Replacements in an antibody Fv against an Acinetobacter baumannii protein

The target is the surface-adhesin protein E-like domain-containing protein of Acinetobacter baumannii: MKKVLICLSTITVTSNTVAANWGFFLESNGVKQYLDRDSLNIDSKKNTVSYWEKREGKLGTEKGKKVSKYLALNKFYCNDNAYQIIEFHTYDASGLAITNVIQPSSKIRIVPDSISEDMYLAACEDTKK

The starting Fv is: VH: QVQLQESGPGLVKPSETLSLTCTVSGFSVSDYNLHWVRQAPGKGLEWLGVITSSGRTYYNTPFTSRLTISVDTSKNQFSLKLSSVTAADTAVYYCARLKSRVLNHWGQGTLVTVSS VL: EIVLTQSPDFQSVTPKEKVTITCRASQSVDSRFHWYQQKPDQSPKLLIKHIFFHASGIPSRFSGSGSGTDFTLTINSLEAEDAATYYCQQTLSKPLTFGQGTKLEIK

Computed backbone of the complex, before any changes:
Amino acid sequence: MKKVLICLSTITVTSNTVAANWGFFLESNGVKQYLDRDSLNIDSKKNTVSYWEKREGKLGTEKGKKVSKYLALNKFYCNDNAYQIIEFHTYDASGLAITNVIQPSSKIRIVPDSISEDMYLAACEDTKK
Amino acid sequence: QVQLQESGPGLVKPSETLSLTCTVSGFSVSDYNLHWVRQAPGKGLEWLGVITSSGRTYYNTPFTSRLTISVDTSKNQFSLKLSSVTAADTAVYYCARLKSRVLNHWGQGTLVTVSS
Amino acid sequence: EIVLTQSPDFQSVTPKEKVTITCRASQSVDSRFHWYQQKPDQSPKLLIKHIFFHASGIPSRFSGSGSGTDFTLTINSLEAEDAATYYCQQTLSKPLTFGQGTKLEIK
Repeated sequence: MKKVLICLSTITVTSNTVAANWGFFLESNGVKQYLDRDSLNIDSKKNTVSYWEKREGKLGTEKGKKVSKYLALNKFYCNDNAYQIIEFHTYDASGLAITNVIQPSSKIRIVPDSISEDMYLAACEDTKK
Repeated sequence: QVQLQESGPGLVKPSETLSLTCTVSGFSVSDYNLHWVRQAPGKGLEWLGVITSSGRTYYNTPFTSRLTISVDTSKNQFSLKLSSVTAADTAVYYCARLKSRVLNHWGQGTLVTVSS
Repeated sequence: EIVLTQSPDFQSVTPKEKVTITCRASQSVDSRFHWYQQKPDQSPKLLIKHIFFHASGIPSRFSGSGSGTDFTLTINSLEAEDAATYYCQQTLSKPLTFGQGTKLEIK
């Protein structure tokens, strides 16, 4: 269900005029992962699914700064048991960007028992072996 | 089109063995984890067990001594045998396929009544 | 064994109303949590997978949410055809377990 939200206190909506709808997905090793339920984009011809994820918690350090938040747009190739990181962003505790990568990665093979496998299995339809 | 269909006797006498077969189409029994679930009249769903694509079985604790799940790849079928049945085993029995960590396709179910 | 407890057991509802069904797990099941719909004399049908993803062909009035141990199924504007029994399920660990069911009837 997608709804247009108008919020006077939040102006950072980037597309479709709808604020992100973060749903908790899992927690592992001190990292909480959320998926944006309203960013789901399905291409049924290519059998791909993309959506934003957010991670918070024990994310390590980058460039000498503690990473407080990680955002990524992932694209899952449901026929290929693979995914691609389309872009990702990391932030420190004050909300300042540490790293911004907007160039898509190469395809990454889904690793068994990984977080990416859980995301892949949740997103992909019952059309792949 | 994925389809599962349960078959077997609708009436079983106490102390005998309940035997059911699930015939599948649209996929091979050797490619998926295959489950049995039952539902006593007016009651909830009860998971019985699974046979994995590698042939390993796992049974719910109350049934470990009485339940056998097996597969026949040449007929594209898998089966359930439940020994030493009582009236408490009266239920609708469903076969189901696991994919993407959910039971995404179910058979229509078959009622088995345990009665003298 | 992970026990799933649904609430309420039964609810009589008026069409167009919002309906909320809850399910609590005895331990965290993370994303391995699903909802099924069972209409009278039919087999269960997958409704919501992995907390909030729709199964194929499921109307947008159904939504799922929750975290870890506490989960909710919502029907935003009830239709008469939604009269059914709803079951939550976890697939994190064997044995797979279901909630006891929540029956919805139309007033």

The site takes in the target's strand from Gly23 to Glu27, nearby Leu35, Arg37, Leu40 and Tyr51, a helix spanning Glu117 to Ala123, and the tail from Cys124 to Lys129. Binder residues are marked HC (heavy chain) or LC (light chain) and numbered sequentially along each chain; unmarked residues belong to the target. All structures and binding outcomes here are computed, and none is measured experimentally.

With LC Asp30Glu and LC Lys49Glu together, predicted binding worsens sharply. In the parent sequence, meaning the best design so far, LC Asp30 rests against Leu26 and LC Lys49 hydrogen-bonds to the Cys124 backbone. The mutant cannot be placed reliably. A new acid near Glu125 and Asp126 may be repelled, but the two effects cannot be separated.

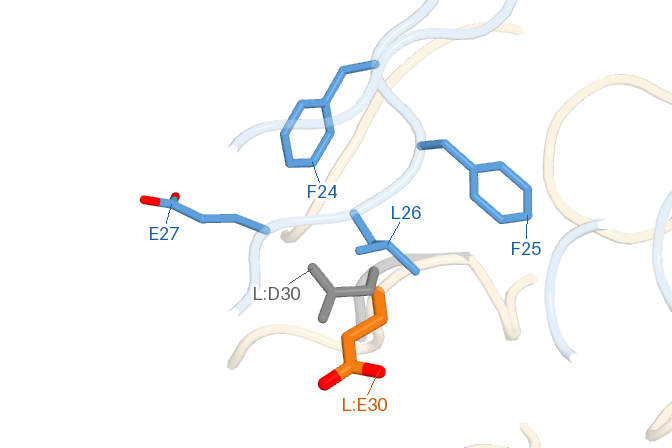
LC Asp30Glu is overlaid on the parent pose, with the old side chain gray, the new one orange and target Phe24 to Glu27 blue. In every panel, a dashed line is a polar contact in that particular model; the text counts only contacts that most of the models share.

Pairing HC Leu98Phe with LC Phe52Leu renders the binder more potent in the prediction. HC 98 has no stable target contact before or after. The smaller LC Leu52 keeps Gly23 but gives up Leu35 and Arg37, and LC Arg32 loses its salt bridge to Asp118. These contacts do not explain the gain. Both replacements are carried forward.

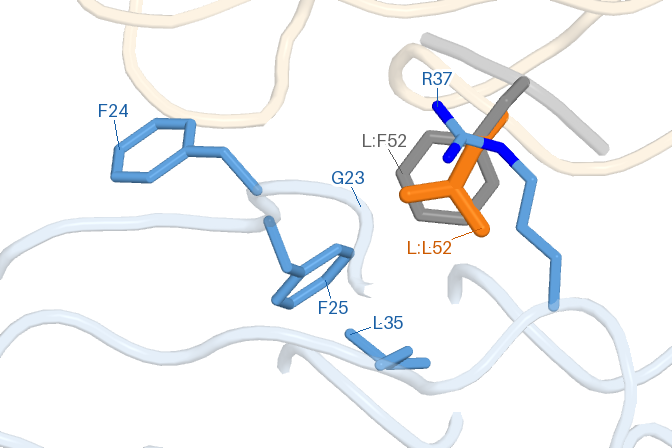
LC Phe52Leu is shown with target Gly23, Phe25, Leu35 and Arg37.

As for HC Arg101Lys with LC Phe53Ile, the binder is expected to end up binding far worse. In the parent sequence, HC Arg101 pairs with Glu117 and Asp118 and lies against Leu121, while LC Phe53 nestles among Phe25, Leu35, Tyr51, Ala122 and Ala123. No dependable pose emerges for the mutant. Losing either the broad guanidinium group or the aromatic ring could be responsible.

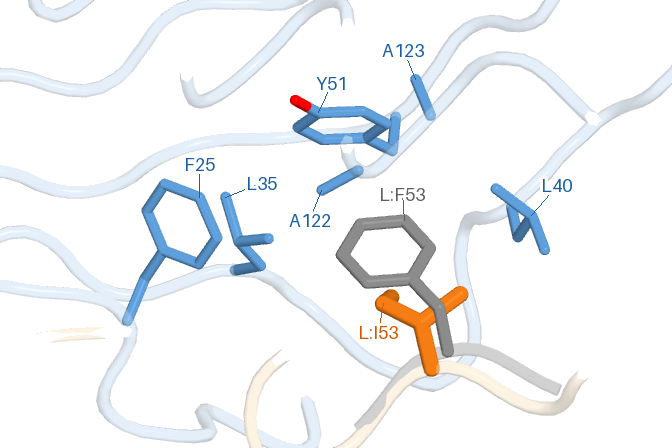
LC Phe53Ile is shown among target Phe25, Leu35, Leu40, Tyr51, Ala122 and Ala123.

Assessed alone, LC Asp30Asn outperforms the parent sequence in modelled binding and is kept. The aspartate only grazes Phe25 and Glu27, whereas the asparagine sits against Leu26 and hydrogen-bonds to the Glu27 backbone. The bridge from LC Arg32 to Asp118 also returns. A neutral side chain probably sits more comfortably beside acidic Glu27.

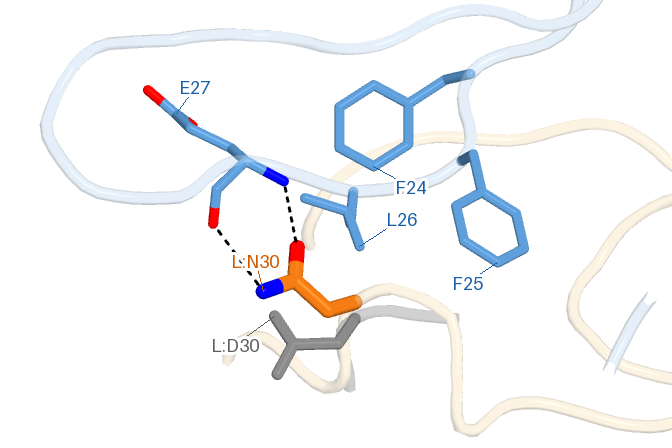
LC Asp30Asn is shown beside target Phe24 to Glu27.

Computed binding with HC Lys99Gly improves, so it joins the parent sequence. The lysine just brushes Thr127, and the glycine only skims Thr127 and Lys129. Elsewhere, HC Asp31 and HC Tyr32 now meet Lys128, the aspartate forming a salt bridge, while HC Arg101 loses its bridges and LC Lys49 its bond to Cys124. Glycine may give the heavy-chain loops room or flexibility to settle against the tail.

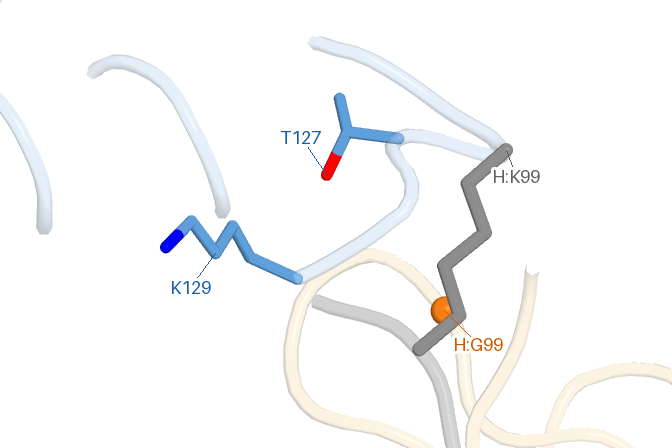
HC Lys99Gly is shown with target Thr127 and Lys129.

LC Phe53Glu is predicted to render the binder far less potent. The parent ring contacts Leu35, Leu40, Tyr51, Ala122 and Ala123, and the mutant has no trustworthy pose. Burying a carboxylate in this largely hydrophobic pocket would probably strip away its water with little in return.

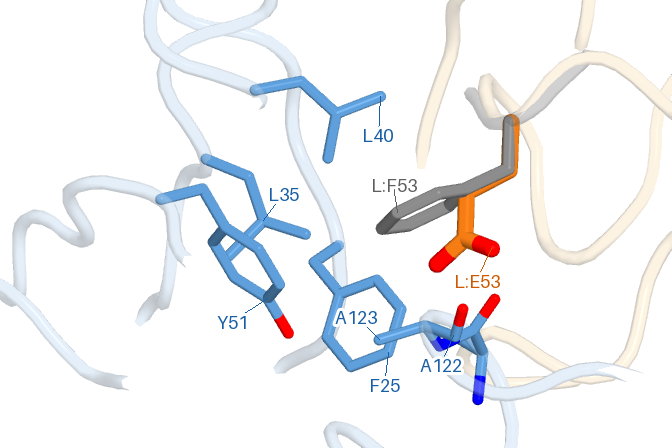
LC Phe53Glu is overlaid on the parent pose among target Leu35, Leu40, Tyr51, Ala122 and Ala123.

As for HC Arg97Ser, modelled binding ends up much worse. The arginine forms a salt bridge with Asp126, while serine makes no lasting contact. HC Asp31 also loses Lys128, and HC Phe98 loses the contact it has by now made with Lys129. The long, positive side chain seems to help anchor the whole tail.

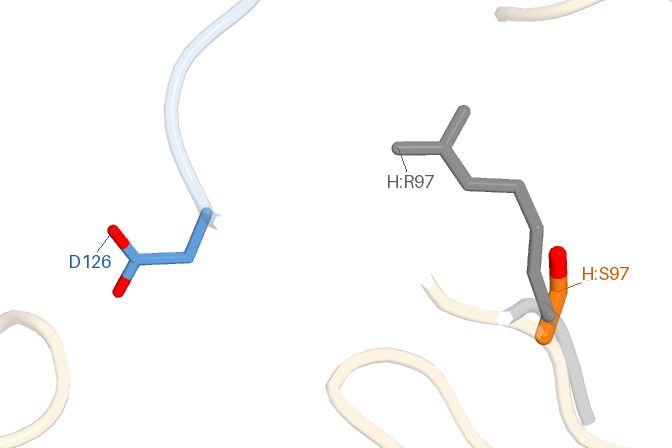
HC Arg97Ser is shown with target Asp126.

Assessed together, HC Gly99Trp and HC Ser100Arg underperform the parent sequence in the prediction. HC Ser100 hydrogen-bonds to the backbone of Cys124, Asp126 and Thr127, and to the Thr127 side chain. The arginine instead lies against Leu121 and Cys124 and bonds to the backbone of Cys124 and Glu125, while the tryptophan leans on Asp126. HC Arg101 regains its bridges and LC Lys49 its bond, but HC Asp31 and HC Tyr32 release Lys128. The added bulk may displace the tail, though neither replacement can be blamed alone.

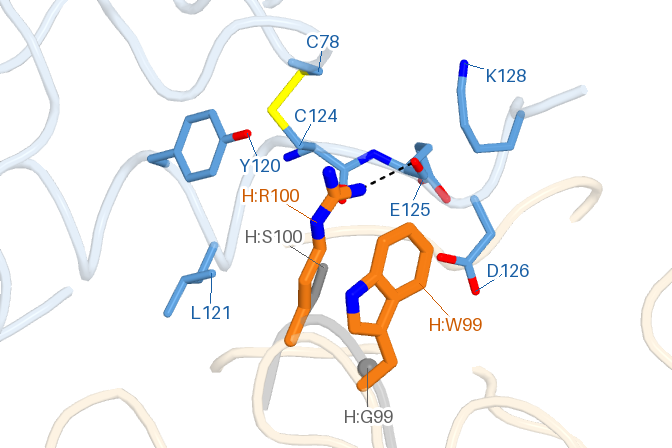
HC Gly99Trp and HC Ser100Arg are shown with target Leu121, Cys124, Glu125, Asp126 and Lys128.

Predicted binding with LC Asn30Ser holds, and the parent sequence stays as it is. Serine hardly reaches Leu26 and lacks the bond to Glu27. Other contacts shuffle, with LC Ser31 losing its backbone bond to Phe25 and LC His50 gaining Leu121. This suggests that asparagine's advantage over aspartate comes mostly from removing the charge.

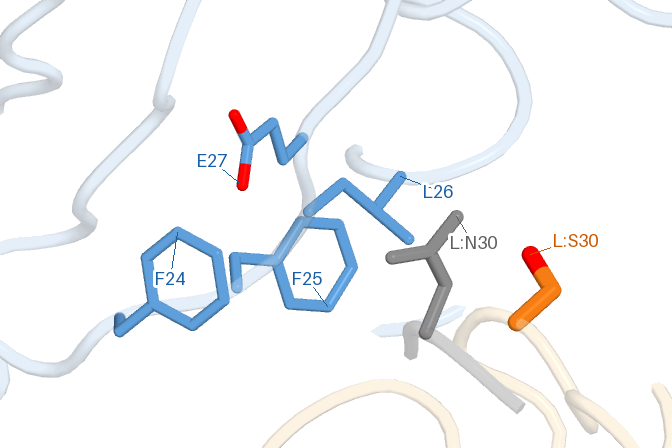
LC Asn30Ser is shown beside target Phe24 to Glu27.

HC Asp31Tyr renders the binder less potent, as computed. The aspartate's salt bridge to Lys128 gives way to a ring resting on Lys129. HC Tyr32 gains a bond to the Lys128 backbone and HC Arg101 recovers its bridges, but the HC Ser100 backbone lets go of Thr127. Apparently the new contacts cannot make up for the lost charge pair and hydrogen bonds.

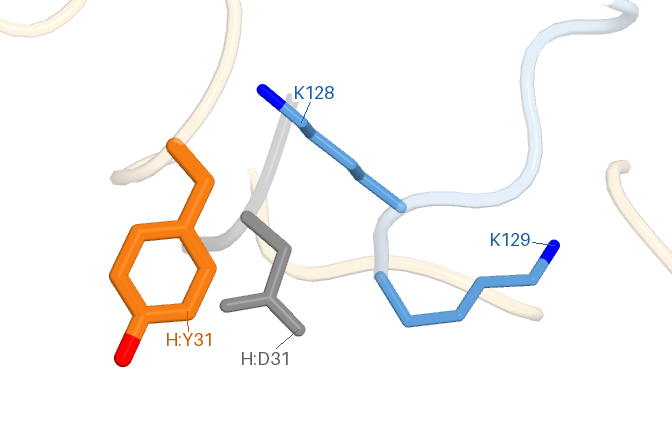
HC Asp31Tyr is shown with target Lys128 and Lys129.

As for LC Ile51Leu, the mutant is expected to bind about as well as before, and it is not adopted. Both isomers lie against Phe25, so either hydrophobic shape seems to serve. LC His50 picks up Leu121 and LC Leu52 picks up Phe25, while LC Asn30 loses Leu26 and Glu27.

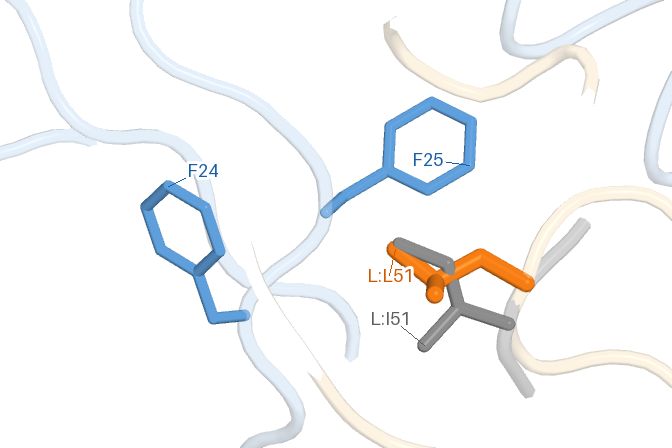
LC Ile51Leu is shown with target Phe24 and Phe25.

On assessment, the reversion LC Leu52Phe performs like the parent sequence in modelled binding, so leucine stays. Leucine touches Gly23 and Leu35, and the ring adds Phe25 and Arg37, but LC Ser31 loses its backbone bond to Phe25. The tie hints that HC Leu98Phe drives the earlier paired gain, although the background has since changed.

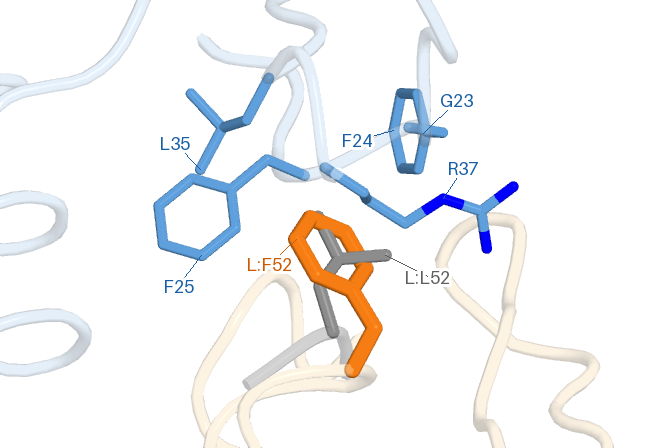
LC Leu52Phe is shown with target Gly23, Phe25, Leu35 and Arg37.

Computed binding with HC Gly99Phe and LC Asn30Ser worsens greatly. In the parent sequence, the glycine sits lightly by Thr127 and Lys129 and the asparagine engages Leu26 and Glu27; the mutant's pose is too uncertain to compare. Since LC Asn30Ser alone is tolerated, suspicion falls on the phenylalanine, perhaps crowding the tail, or on the combination.

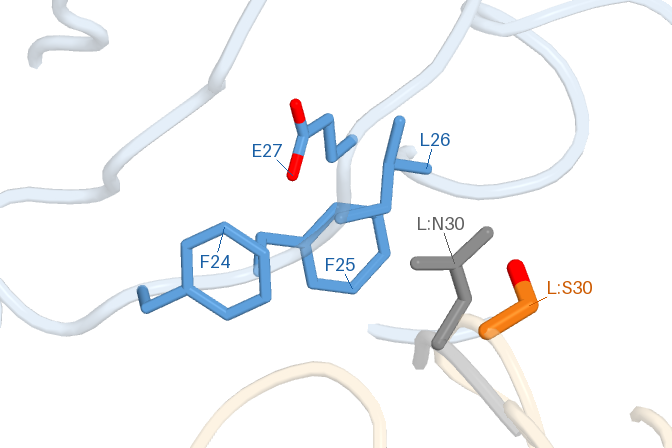
The LC Asn30Ser replacement of this pair is shown beside target Phe24 to Glu27.

LC Thr91Val renders the binder more potent in the prediction and is carried forward. Neither side chain has a steady contact with the target. Even so, HC Arg101 regains Glu117 and Asp118 and LC His50 meets Leu121, while LC Arg32 loses Asp118 and LC Phe53 loses Ala123. Exchanging a hydroxyl for a methyl may act indirectly, by adjusting how neighbouring loops sit.

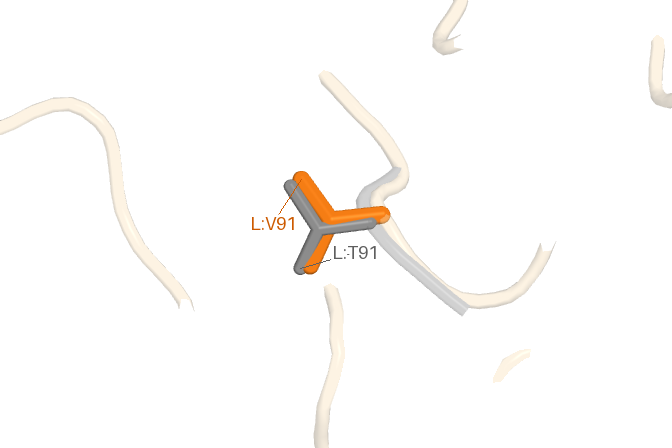
LC Thr91Val is shown with no target residue close enough to draw.

As for HC Asp31Lys, predicted binding ends up worse. The lysine hydrogen-bonds to the Lys129 backbone, but the salt bridge to Lys128 is gone, as is the one from HC Arg97 to Asp126. As with tyrosine, removing the acid is the likely cost, and a positive charge beside the tail's lysines may add repulsion.

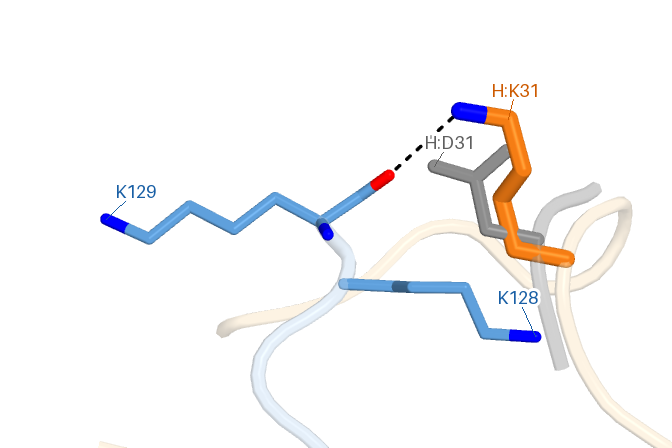
HC Asp31Lys is shown with target Lys128 and Lys129.

The best design overall carries HC Leu98Phe, HC Lys99Gly, LC Asp30Asn, LC Phe52Leu and LC Thr91Val. It has a confidently modelled interface and is predicted to bind far better than the start.

Its sequence is: VH: QVQLQESGPGLVKPSETLSLTCTVSGFSVSDYNLHWVRQAPGKGLEWLGVITSSGRTYYNTPFTSRLTISVDTSKNQFSLKLSSVTAADTAVYYCARFGSRVLNHWGQGTLVTVSS VL: EIVLTQSPDFQSVTPKEKVTITCRASQSVNSRFHWYQQKPDQSPKLLIKHILFHASGIPSRFSGSGSGTDFTLTINSLEAEDAATYYCQQVLSKPLTFGQGTKLEIK

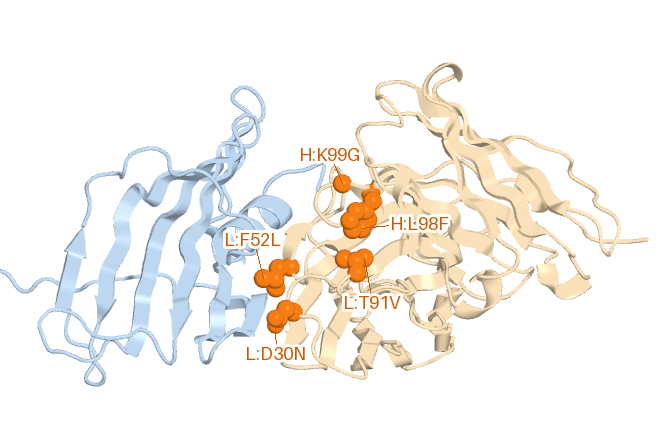
The whole final complex is shown with the target pale blue, the binder pale orange and the side chains that differ from the start as orange spheres.

Against this target, the predictions favor a heavy chain that matches the tail's charges, with arginine at HC 97 for Asp126 and aspartate at HC 31 for Lys128. They also favor a compact HC Gly99 and HC Ser100, the serine bonding along the tail's backbone. HC Arg101 meets the acidic helix, although recovering its salt bridges does not always bring better predicted binding.

On the light chain, they favor phenylalanine at LC 53 in the hydrophobic pocket, neutral asparagine or serine at LC 30, and valine at LC 91 behind the interface. LC 51 and LC 52 each accept both hydrophobic side chains tried. The things to avoid are an acid at LC 30 or LC 53, loss of either charge pair with the tail, and probably bulk at HC 99 and HC 100.